The target was a glutaredoxin domain-containing protein from Bacillaceae.

Target sequence: MIMNTKVVIYTAEGCSFCIKQKEWLDNHSIEYKEKKVEFEKNRQELLEKKVLGVPYTIIKIEDEPNEITVAGFKLNKLESLLLED

Starting nanobody, numbered sequentially rather than by an antibody scheme: QVQLQESGGGLVQAGGSLRLSCAASGSISSIKSMGWYRQAPGKEREFVAGILIDGVDLYADSVKGRFTISRDNAKNTVYLQMNSLKPEDTAVYYCAVTDRDSLRALLRPRSSDLYWGQGTQVTVSS

The two are predicted to dock like this:
Amino acid sequence: MIMNTKVVIYTAEGCSFCIKQKEWLDNHSIEYKEKKVEFEKNRQELLEKKVLGVPYTIIKIEDEPNEITVAGFKLNKLESLLLED
Amino acid sequence: QVQLQESGGGLVQAGGSLRLSCAASGSISSIKSMGWYRQAPGKEREFVAGILIDGVDLYADSVKGRFTISRDNAKNTVYLQMNSLKPEDTAVYYCAVTDRDSLRALLRPRSSDLYWGQGTQVTVSS
């Protein structure tokens, strides 16, 4: 079976770049789990990582032991990570 | 088709620096993306850093801020400047290249057409 790529995006209410990134993911049929920082557990997870802003994206590729992280709204990087070349 | 020559490994004390180089030859005009990987004893090979032909780069979180990937397209050579080295960085470091212009290709090495170097040992003593 072909390995999955798992995408998690941390978001906040009123974050326009979070909305744009989710629209981009939806437009490309990329499944993701949204973690809203309004929930205290999700906010604490970002604080432990010393992350100060959203959107914050974690990408786990089945073959790769390390998680890949993208801070901020960086479509060129997301495109290269998540779309077929 | 593509031949890779890695160099720059060695023994260094914690806090020190090393610069790895990987020169590619052969079908040079087809090389689009280049990356560095490492494998420590008893661990899986892991991605360290990657760079696209236009300079877009990506780092594993464990090396962000300490390692810098760069490339010289005229020489078809990729470099890894490793600063603030820790014993945990001890591993065999491999370079790999592909004709795909994609960070994803570097992160899915088993499903990608990567050409691999033979590896260079980096040992960081405490």
């Amino acid at each position: 079976m072909i390995m999955n790529t798992k995408v998690v995006i941390y978001t906040a209410e009123g974050c326009s770049f979070c909305i744009k990134q989710k629209e981009w993911l939806d437009n490309h049929s990329i499944e993701y789990k949204e973690k809203k920082v309004e929930f205290e557990k999700n906010r604490q997870e970002l604080l432990e990582k010393k992350v100060l802003g959203v959107p914050y994206t974690i990408i786990k590729i089945e073959d790769e032991p390390n998680e890949i992280t993208v801070a901020g709204f960086k479509l060129n990087k997301l495109e290269s990570l998540l779309l077929e070349d | 088709q593509v031949q890779l020559q890695e160099s720059g490994g060695g023994l260094v004390q914690a806090g020190g620096s090393l610069r790895l180089s990987c020169a590619a030859s052969g079908s040079i005009s087809s090389i689009k993306s280049m990356g560095w990987y490492r494998q420590a004893p008893g661990k899986e090979r892991e991605f360290v850093a990657g760079i696209l032909i236009d300079g877009v780069d990506l780092y594993a979180d464990s090396v962000k801020g300490r390692f810098t990937i760069s490339r010289d397209n005229a020489k078809n050579t990729v470099y890894l400047q490793m600063n603030s080295l820790k014993p945990e960085d001890t591993a065999v470091y491999y370079c790999a290249v592909t004709d795909r212009d994609s960070l994803r290709a570097l992160l899915r090495p088993r499903s990608s057409d990567l050409y691999w170097g033979q590896g260079t040992q980096v040992t960081v003593s405490s």

Nothing was measured in the laboratory: all structures and effects on binding are a model's predictions.

## Variant 1: L103R

The L103R substitution in CDR3 gave a far lower predicted affinity than the starting design. In the parent, the binder's Leu103 packed against Ser80 and Leu81 in a target helix, and its backbone hydrogen-bonded to Ser80. The arginine variant could not be placed on the target with confidence. A long, charged side chain probably suited this partly hydrophobic surface poorly, especially with the target's Lys77 nearby.

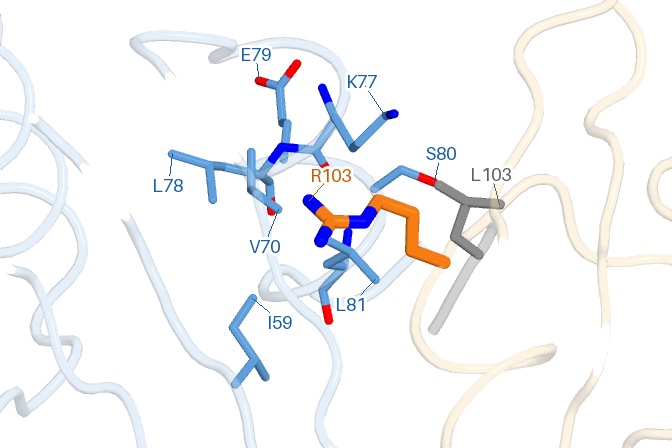
L103R laid onto the parent's pose near the target's Lys77, Ser80 and Leu81, with the old side chain gray, the new one orange and target residues blue. The close-ups each come from a single predicted structure, whose polar contacts are dashed; the text counts only contacts that most of the models share.

## Variant 2: L58Y

In CDR2, L58Y was expected to reduce affinity. The binder's Leu58 had rested on both Ile68, in a target strand, and the helical Leu81. With tyrosine, no reliable binding pose emerged. Its rigid ring and polar hydroxyl may have been hard to accommodate against these aliphatic side chains.

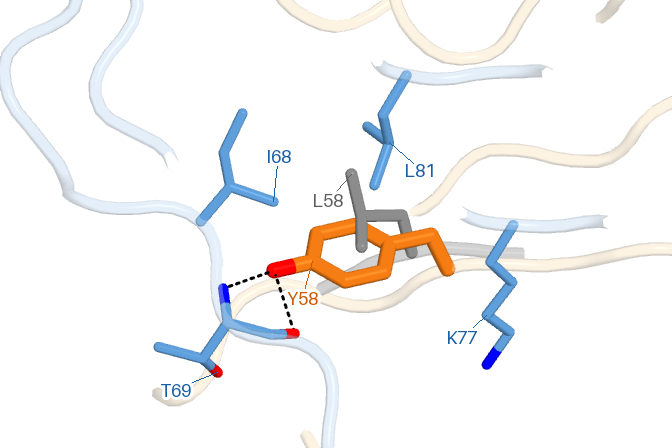
L58Y beside the target's Ile68 and Leu81.

## Variant 3: S102I

Predicted affinity rose with S102I in CDR3. Isoleucine packed against the target's Asp85, just as serine had. The new contacts came from the binder's Arg104, which gained a hydrogen bond to the backbone of the target's Leu83 and packed against Glu84. The benefit may therefore have been indirect, with the branched side chain influencing how the loop sat. This variant became the parent.

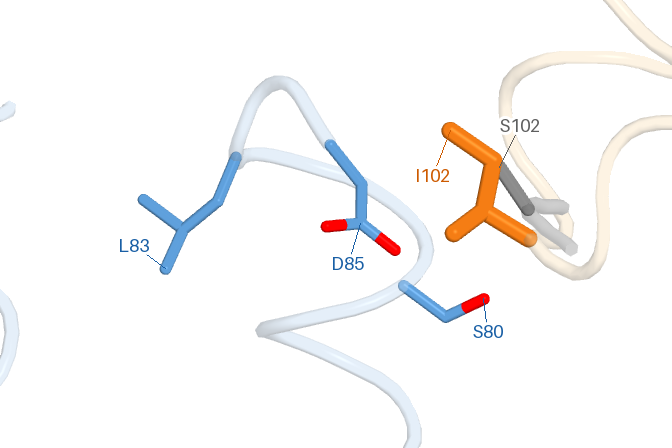
S102I near the target's Ser80, Leu83 and Asp85.

## Variant 4: L103R

On the Ile102 parent, L103R was expected to reduce affinity sharply. Leu103 still lay against the target's Ser80 and Leu81, with backbone hydrogen bonding to Ser80, whereas arginine again left the pose uncertain. The neighboring isoleucine apparently did nothing to make a charge acceptable here.

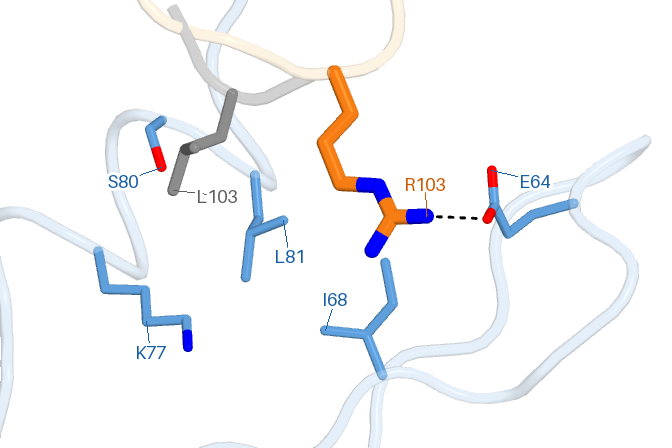
L103R with the target's Lys77, Ser80 and Leu81.

## Variant 5: L103I

The conservative substitution L103I lowered predicted affinity. Isoleucine kept the backbone hydrogen bonding to the target's Ser80 but lost leucine's packing on Ser80 and Leu81. Elsewhere, the binder's Val56 gained contact with the target's Asn76 and Lys77, and its Leu58 with Lys77. However, the binder's Asp61 lost its hydrogen bond to the target's Thr69, and Arg104 no longer packed on Glu84.

Isoleucine matches leucine in size but branches closer to the backbone. The result suggested that this site read shape as well as hydrophobicity.

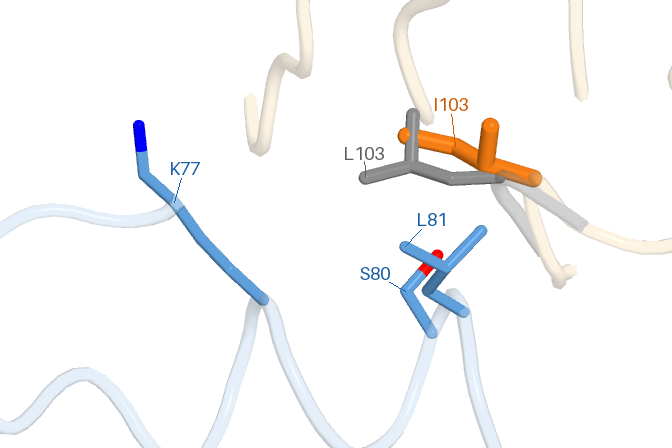
L103I next to the target's Lys77, Ser80 and Leu81.

## Variant 6: L58M

With L58M, predicted affinity fell far below the parent's. Leucine's packing on the target's Ile68 and Leu81 gave way to a complex with no dependable pose. Methionine is also nonpolar, so polarity alone could not account for the losses at this position. Its flexible, unbranched chain may have filled the space less well than leucine's compact fork.

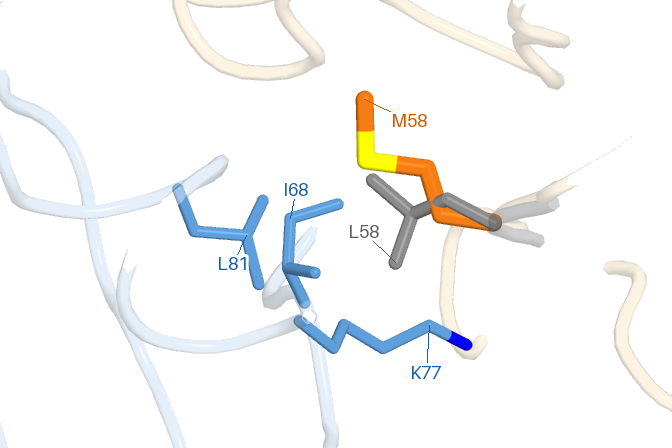
L58M near the target's Ile68, Lys77 and Leu81.

## Variant 7: L103H

L103H was expected to reduce affinity greatly. No convincing pose was found for the histidine variant, whereas leucine had fitted against the target's Ser80 and Leu81. A flat, polar ring probably offered neither the shape nor the nonpolar surface needed. Of the replacements here, only the aliphatic isoleucine preserved a pose, and even it fell short.

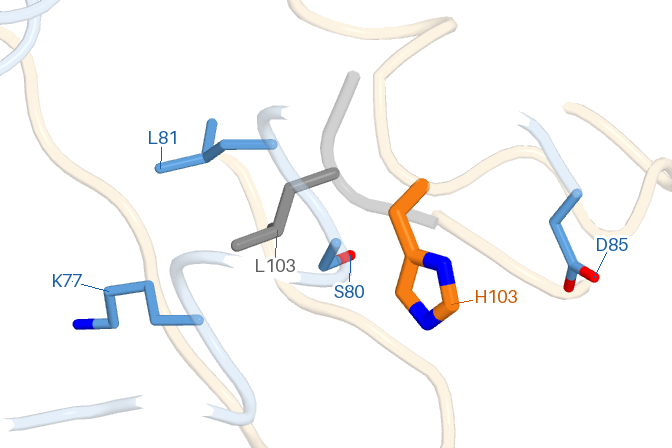
L103H laid onto the parent's pose by the target's Lys77, Ser80 and Leu81.

## Variant 8: L52F

Predicted affinity was lower for L52F in CDR2. The binder's Leu52 had only grazed the target's Ser80, yet phenylalanine left the binding mode unresolved. So slight a contact did not explain the loss, although the larger ring may have disturbed neighboring binder loops.

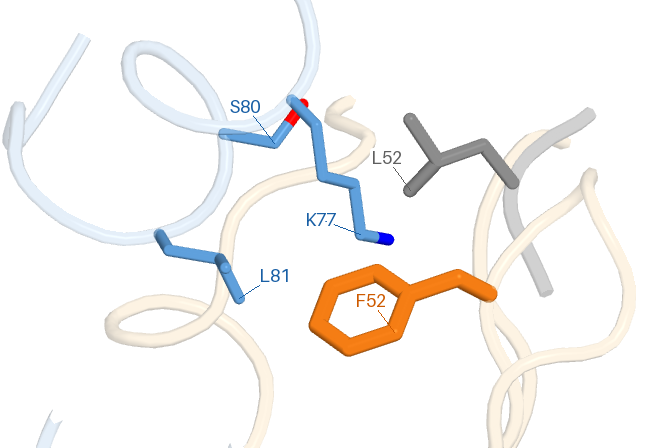
L52F near the target's Lys77, Ser80 and Leu81.

## Variant 9: L107H

The CDR3 substitution L107H brought a large drop in predicted affinity. The binder's Leu107 had packed on Ile61 and Ile68, both in target strands, and the histidine variant had no trustworthy pose. The small, polar imidazole was plausibly a poor partner for these hydrocarbon side chains.

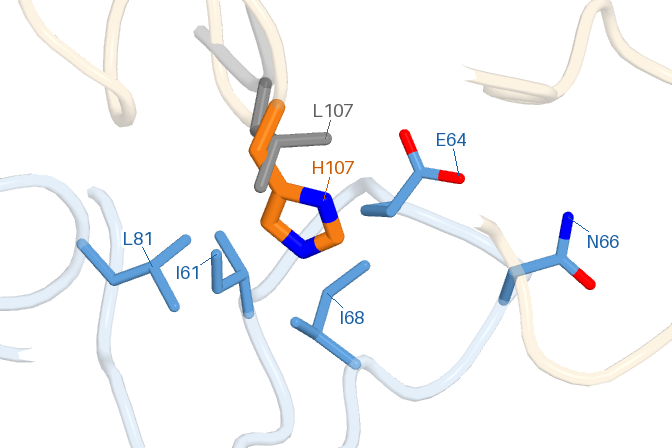
L107H laid onto the parent's pose beside the target's Ile61, Ile68 and Leu81.

## Variant 10: L107Y

L107Y left predicted affinity essentially unchanged. Tyrosine retained the packing on the target's Ile61 and Ile68, extended it to Glu64 and Leu81, and hydrogen-bonded to the backbones of Ile59 and Asn66. The binder's Ser62 gained a hydrogen bond to the target's Asn66. The binder's Asp61 formed a backbone hydrogen bond with the target's Glu67, but this also brought their negative charges close.

Unlike histidine, tyrosine appeared to supply enough nonpolar surface while finding partners for its polar group. Charge repulsion and the cost of shedding water may have offset the gains. The parent kept Leu107.

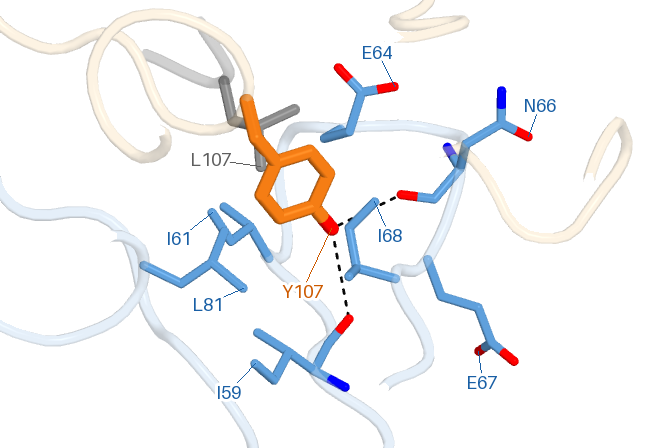
L107Y among the target's Ile59, Ile61, Glu64, Asn66, Ile68 and Leu81.

## Variant 11: L58F

A steep reduction in affinity was expected from L58F. Leucine had spanned the target's Ile68 and Leu81, but phenylalanine yielded no well-defined complex. Since removing tyrosine's hydroxyl did not help, and methionine had also fared badly, a requirement for leucine's particular shape was the simplest reading.

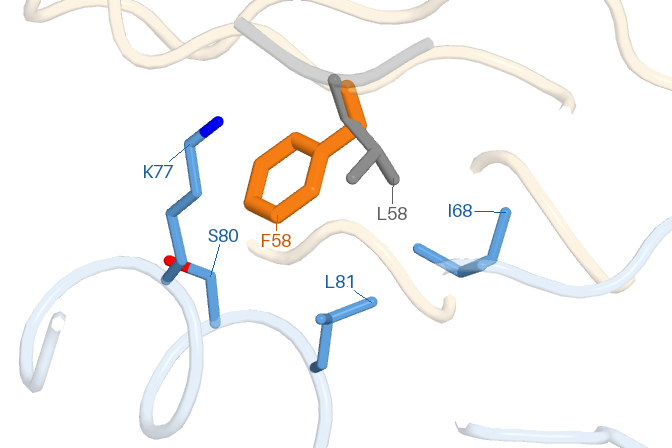
L58F beside the target's Ile68 and Leu81.

## Variant 12: R100S

R100S in CDR3 made predicted affinity much lower. The binder's Arg100 formed a salt bridge with the target's Glu84 in this parent, having paired with Asp85 in the starting design. With serine, the pose became uncertain. This short, neutral side chain presumably lacked both the reach and the charge to engage the target's acidic C-terminus.

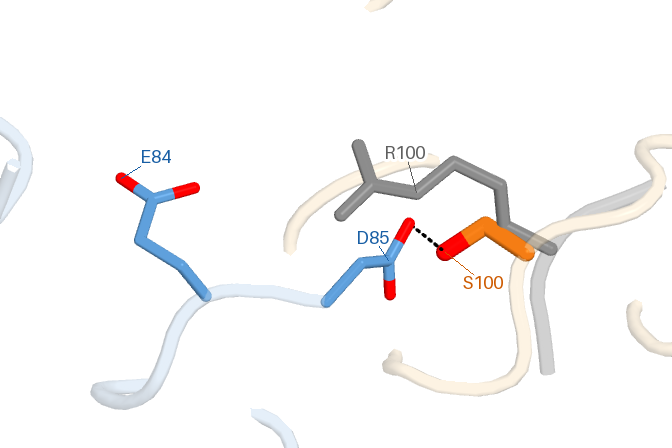
R100S near the target's Glu84 and Asp85.

## Variant 13: R100N

R100N was expected to reduce affinity substantially. Asparagine could not reproduce the salt bridge to the target's Glu84, and no confident placement was obtained. Together with the serine variant, this suggested that hydrogen-bonding ability alone could not replace a long, positively charged side chain.

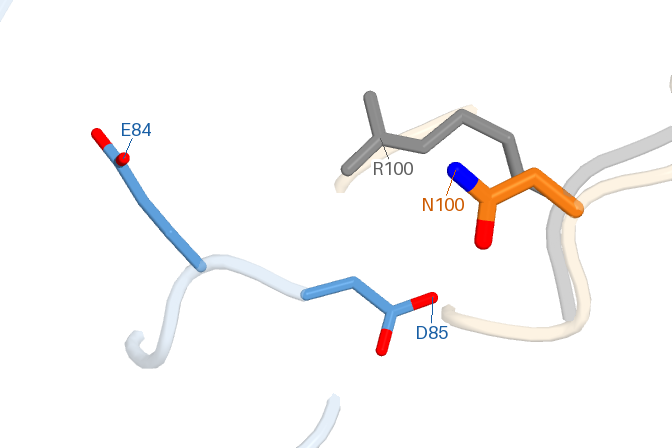
R100N with the target's Glu84 and Asp85.

## Variant 14: P109T

The CDR3 substitution P109T was expected to enhance affinity. The binder's Pro109 had made no consistent contact, whereas threonine hydrogen-bonded through both backbone and side chain to Glu64 in a target loop. Proline has no backbone NH, while threonine offers both that donor and a hydroxyl, which probably suited this acidic loop.

Some framework contacts were lost: the binder's Glu46 and Ala60 no longer packed on the target's Pro65 and Asn66, respectively, and its Phe47 lost a backbone hydrogen bond to Glu64. The variant became the new parent.

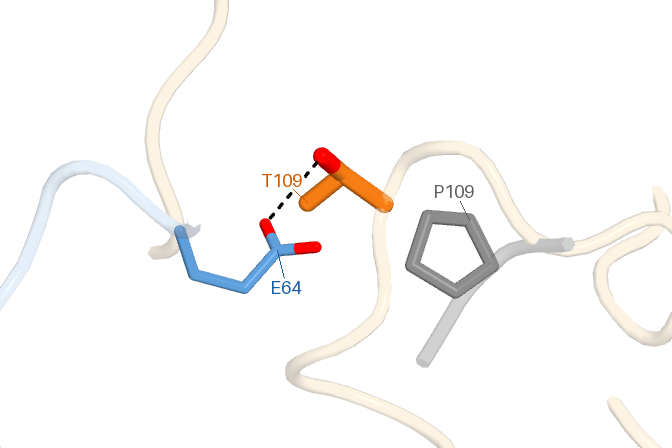
P109T beside the target's Glu64.

## Variant 15: I102S

Predicted affinity was higher after I102S, which restored the original serine. Isoleucine had packed on the target's Asp85, while serine only brushed Ser80. The gains lay at the target's acidic loop: the binder's Phe47 recovered its backbone hydrogen bond to Glu64, Leu107 packed against that same residue, and the backbone of Arg110 hydrogen-bonded to Asp63.

Isoleucine had thus been preferred alongside Pro109, and serine alongside Thr109. Position 102 may have acted through the conformation of CDR3 rather than through its own contacts. The reversion was carried forward.

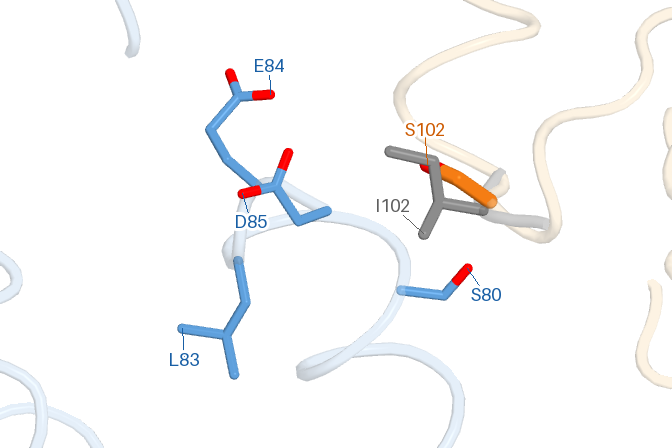
I102S near the target's Ser80, Glu84 and Asp85.

## Variant 16: R108S

For R108S in CDR3, predicted affinity was lower than the parent's. Arginine and serine alike made only glancing contact with the target's Asp63, but the binder's Arg110 lost its salt bridge to that residue. Arg108 may have helped to position Arg110, or added favorable charge near the acidic loop. The substitution was not kept.

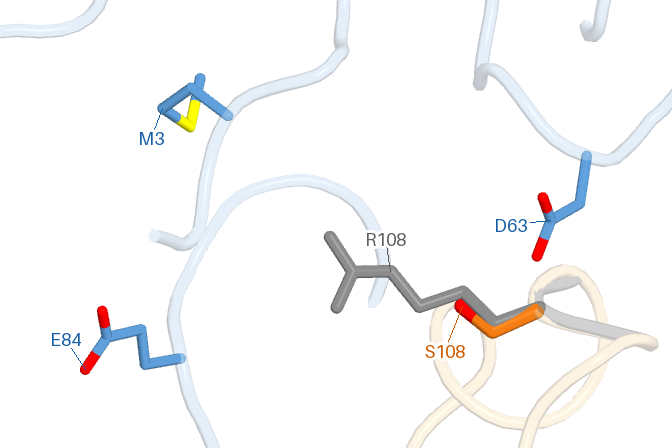
R108S near the target's Met3, Asp63 and Glu84.

## The final design

Variant 15 was the best overall, with a confidently modelled interface and a far higher predicted affinity than the starting design. Because position 102 had reverted, P109T was its only net substitution.

Final sequence: QVQLQESGGGLVQAGGSLRLSCAASGSISSIKSMGWYRQAPGKEREFVAGILIDGVDLYADSVKGRFTISRDNAKNTVYLQMNSLKPEDTAVYYCAVTDRDSLRALLRTRSSDLYWGQGTQVTVSS

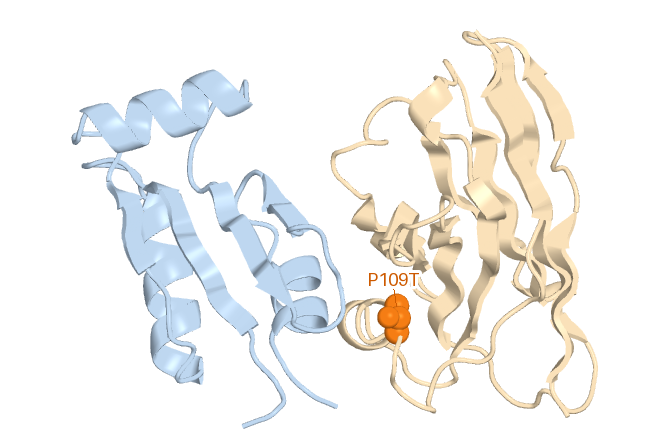
The final complex, with the target pale blue, the binder pale orange and the side chain that differs from the start, Thr109, as orange spheres.

The predictions favored a close aliphatic fit to the target's Ile61, Ile68 and Leu81, supplied by the binder's Leu58, Leu103 and Leu107. Positions 58 and 103 preferred leucine to every replacement tried, even nonpolar ones. Position 107 accepted tyrosine without gain, but not histidine.

Around this patch, the binder's Asp57 backbone hydrogen-bonded to the target's Lys77, and its Arg104 to Ser80, Leu81 and Thr5. The framework contributed too, with Glu46, Phe47, Asp61 and Lys64 engaging the target's Glu64, Asn66 and Thr69. None of these binder positions was varied.

Toward the target's acidic loop and C-terminus, the predictions favored keeping the binder's arginines at 100 and 108, preserving the salt bridge from Arg110 to Asp63, and pairing Thr109 with Ser102. Neither Arg100 nor Thr109 was among the main contacts of the final model, so their precise roles remained uncertain. The predictions argued against arginine or histidine at 103, aromatic rings at 52 or 58, and short neutral replacements for Arg100 or Arg108.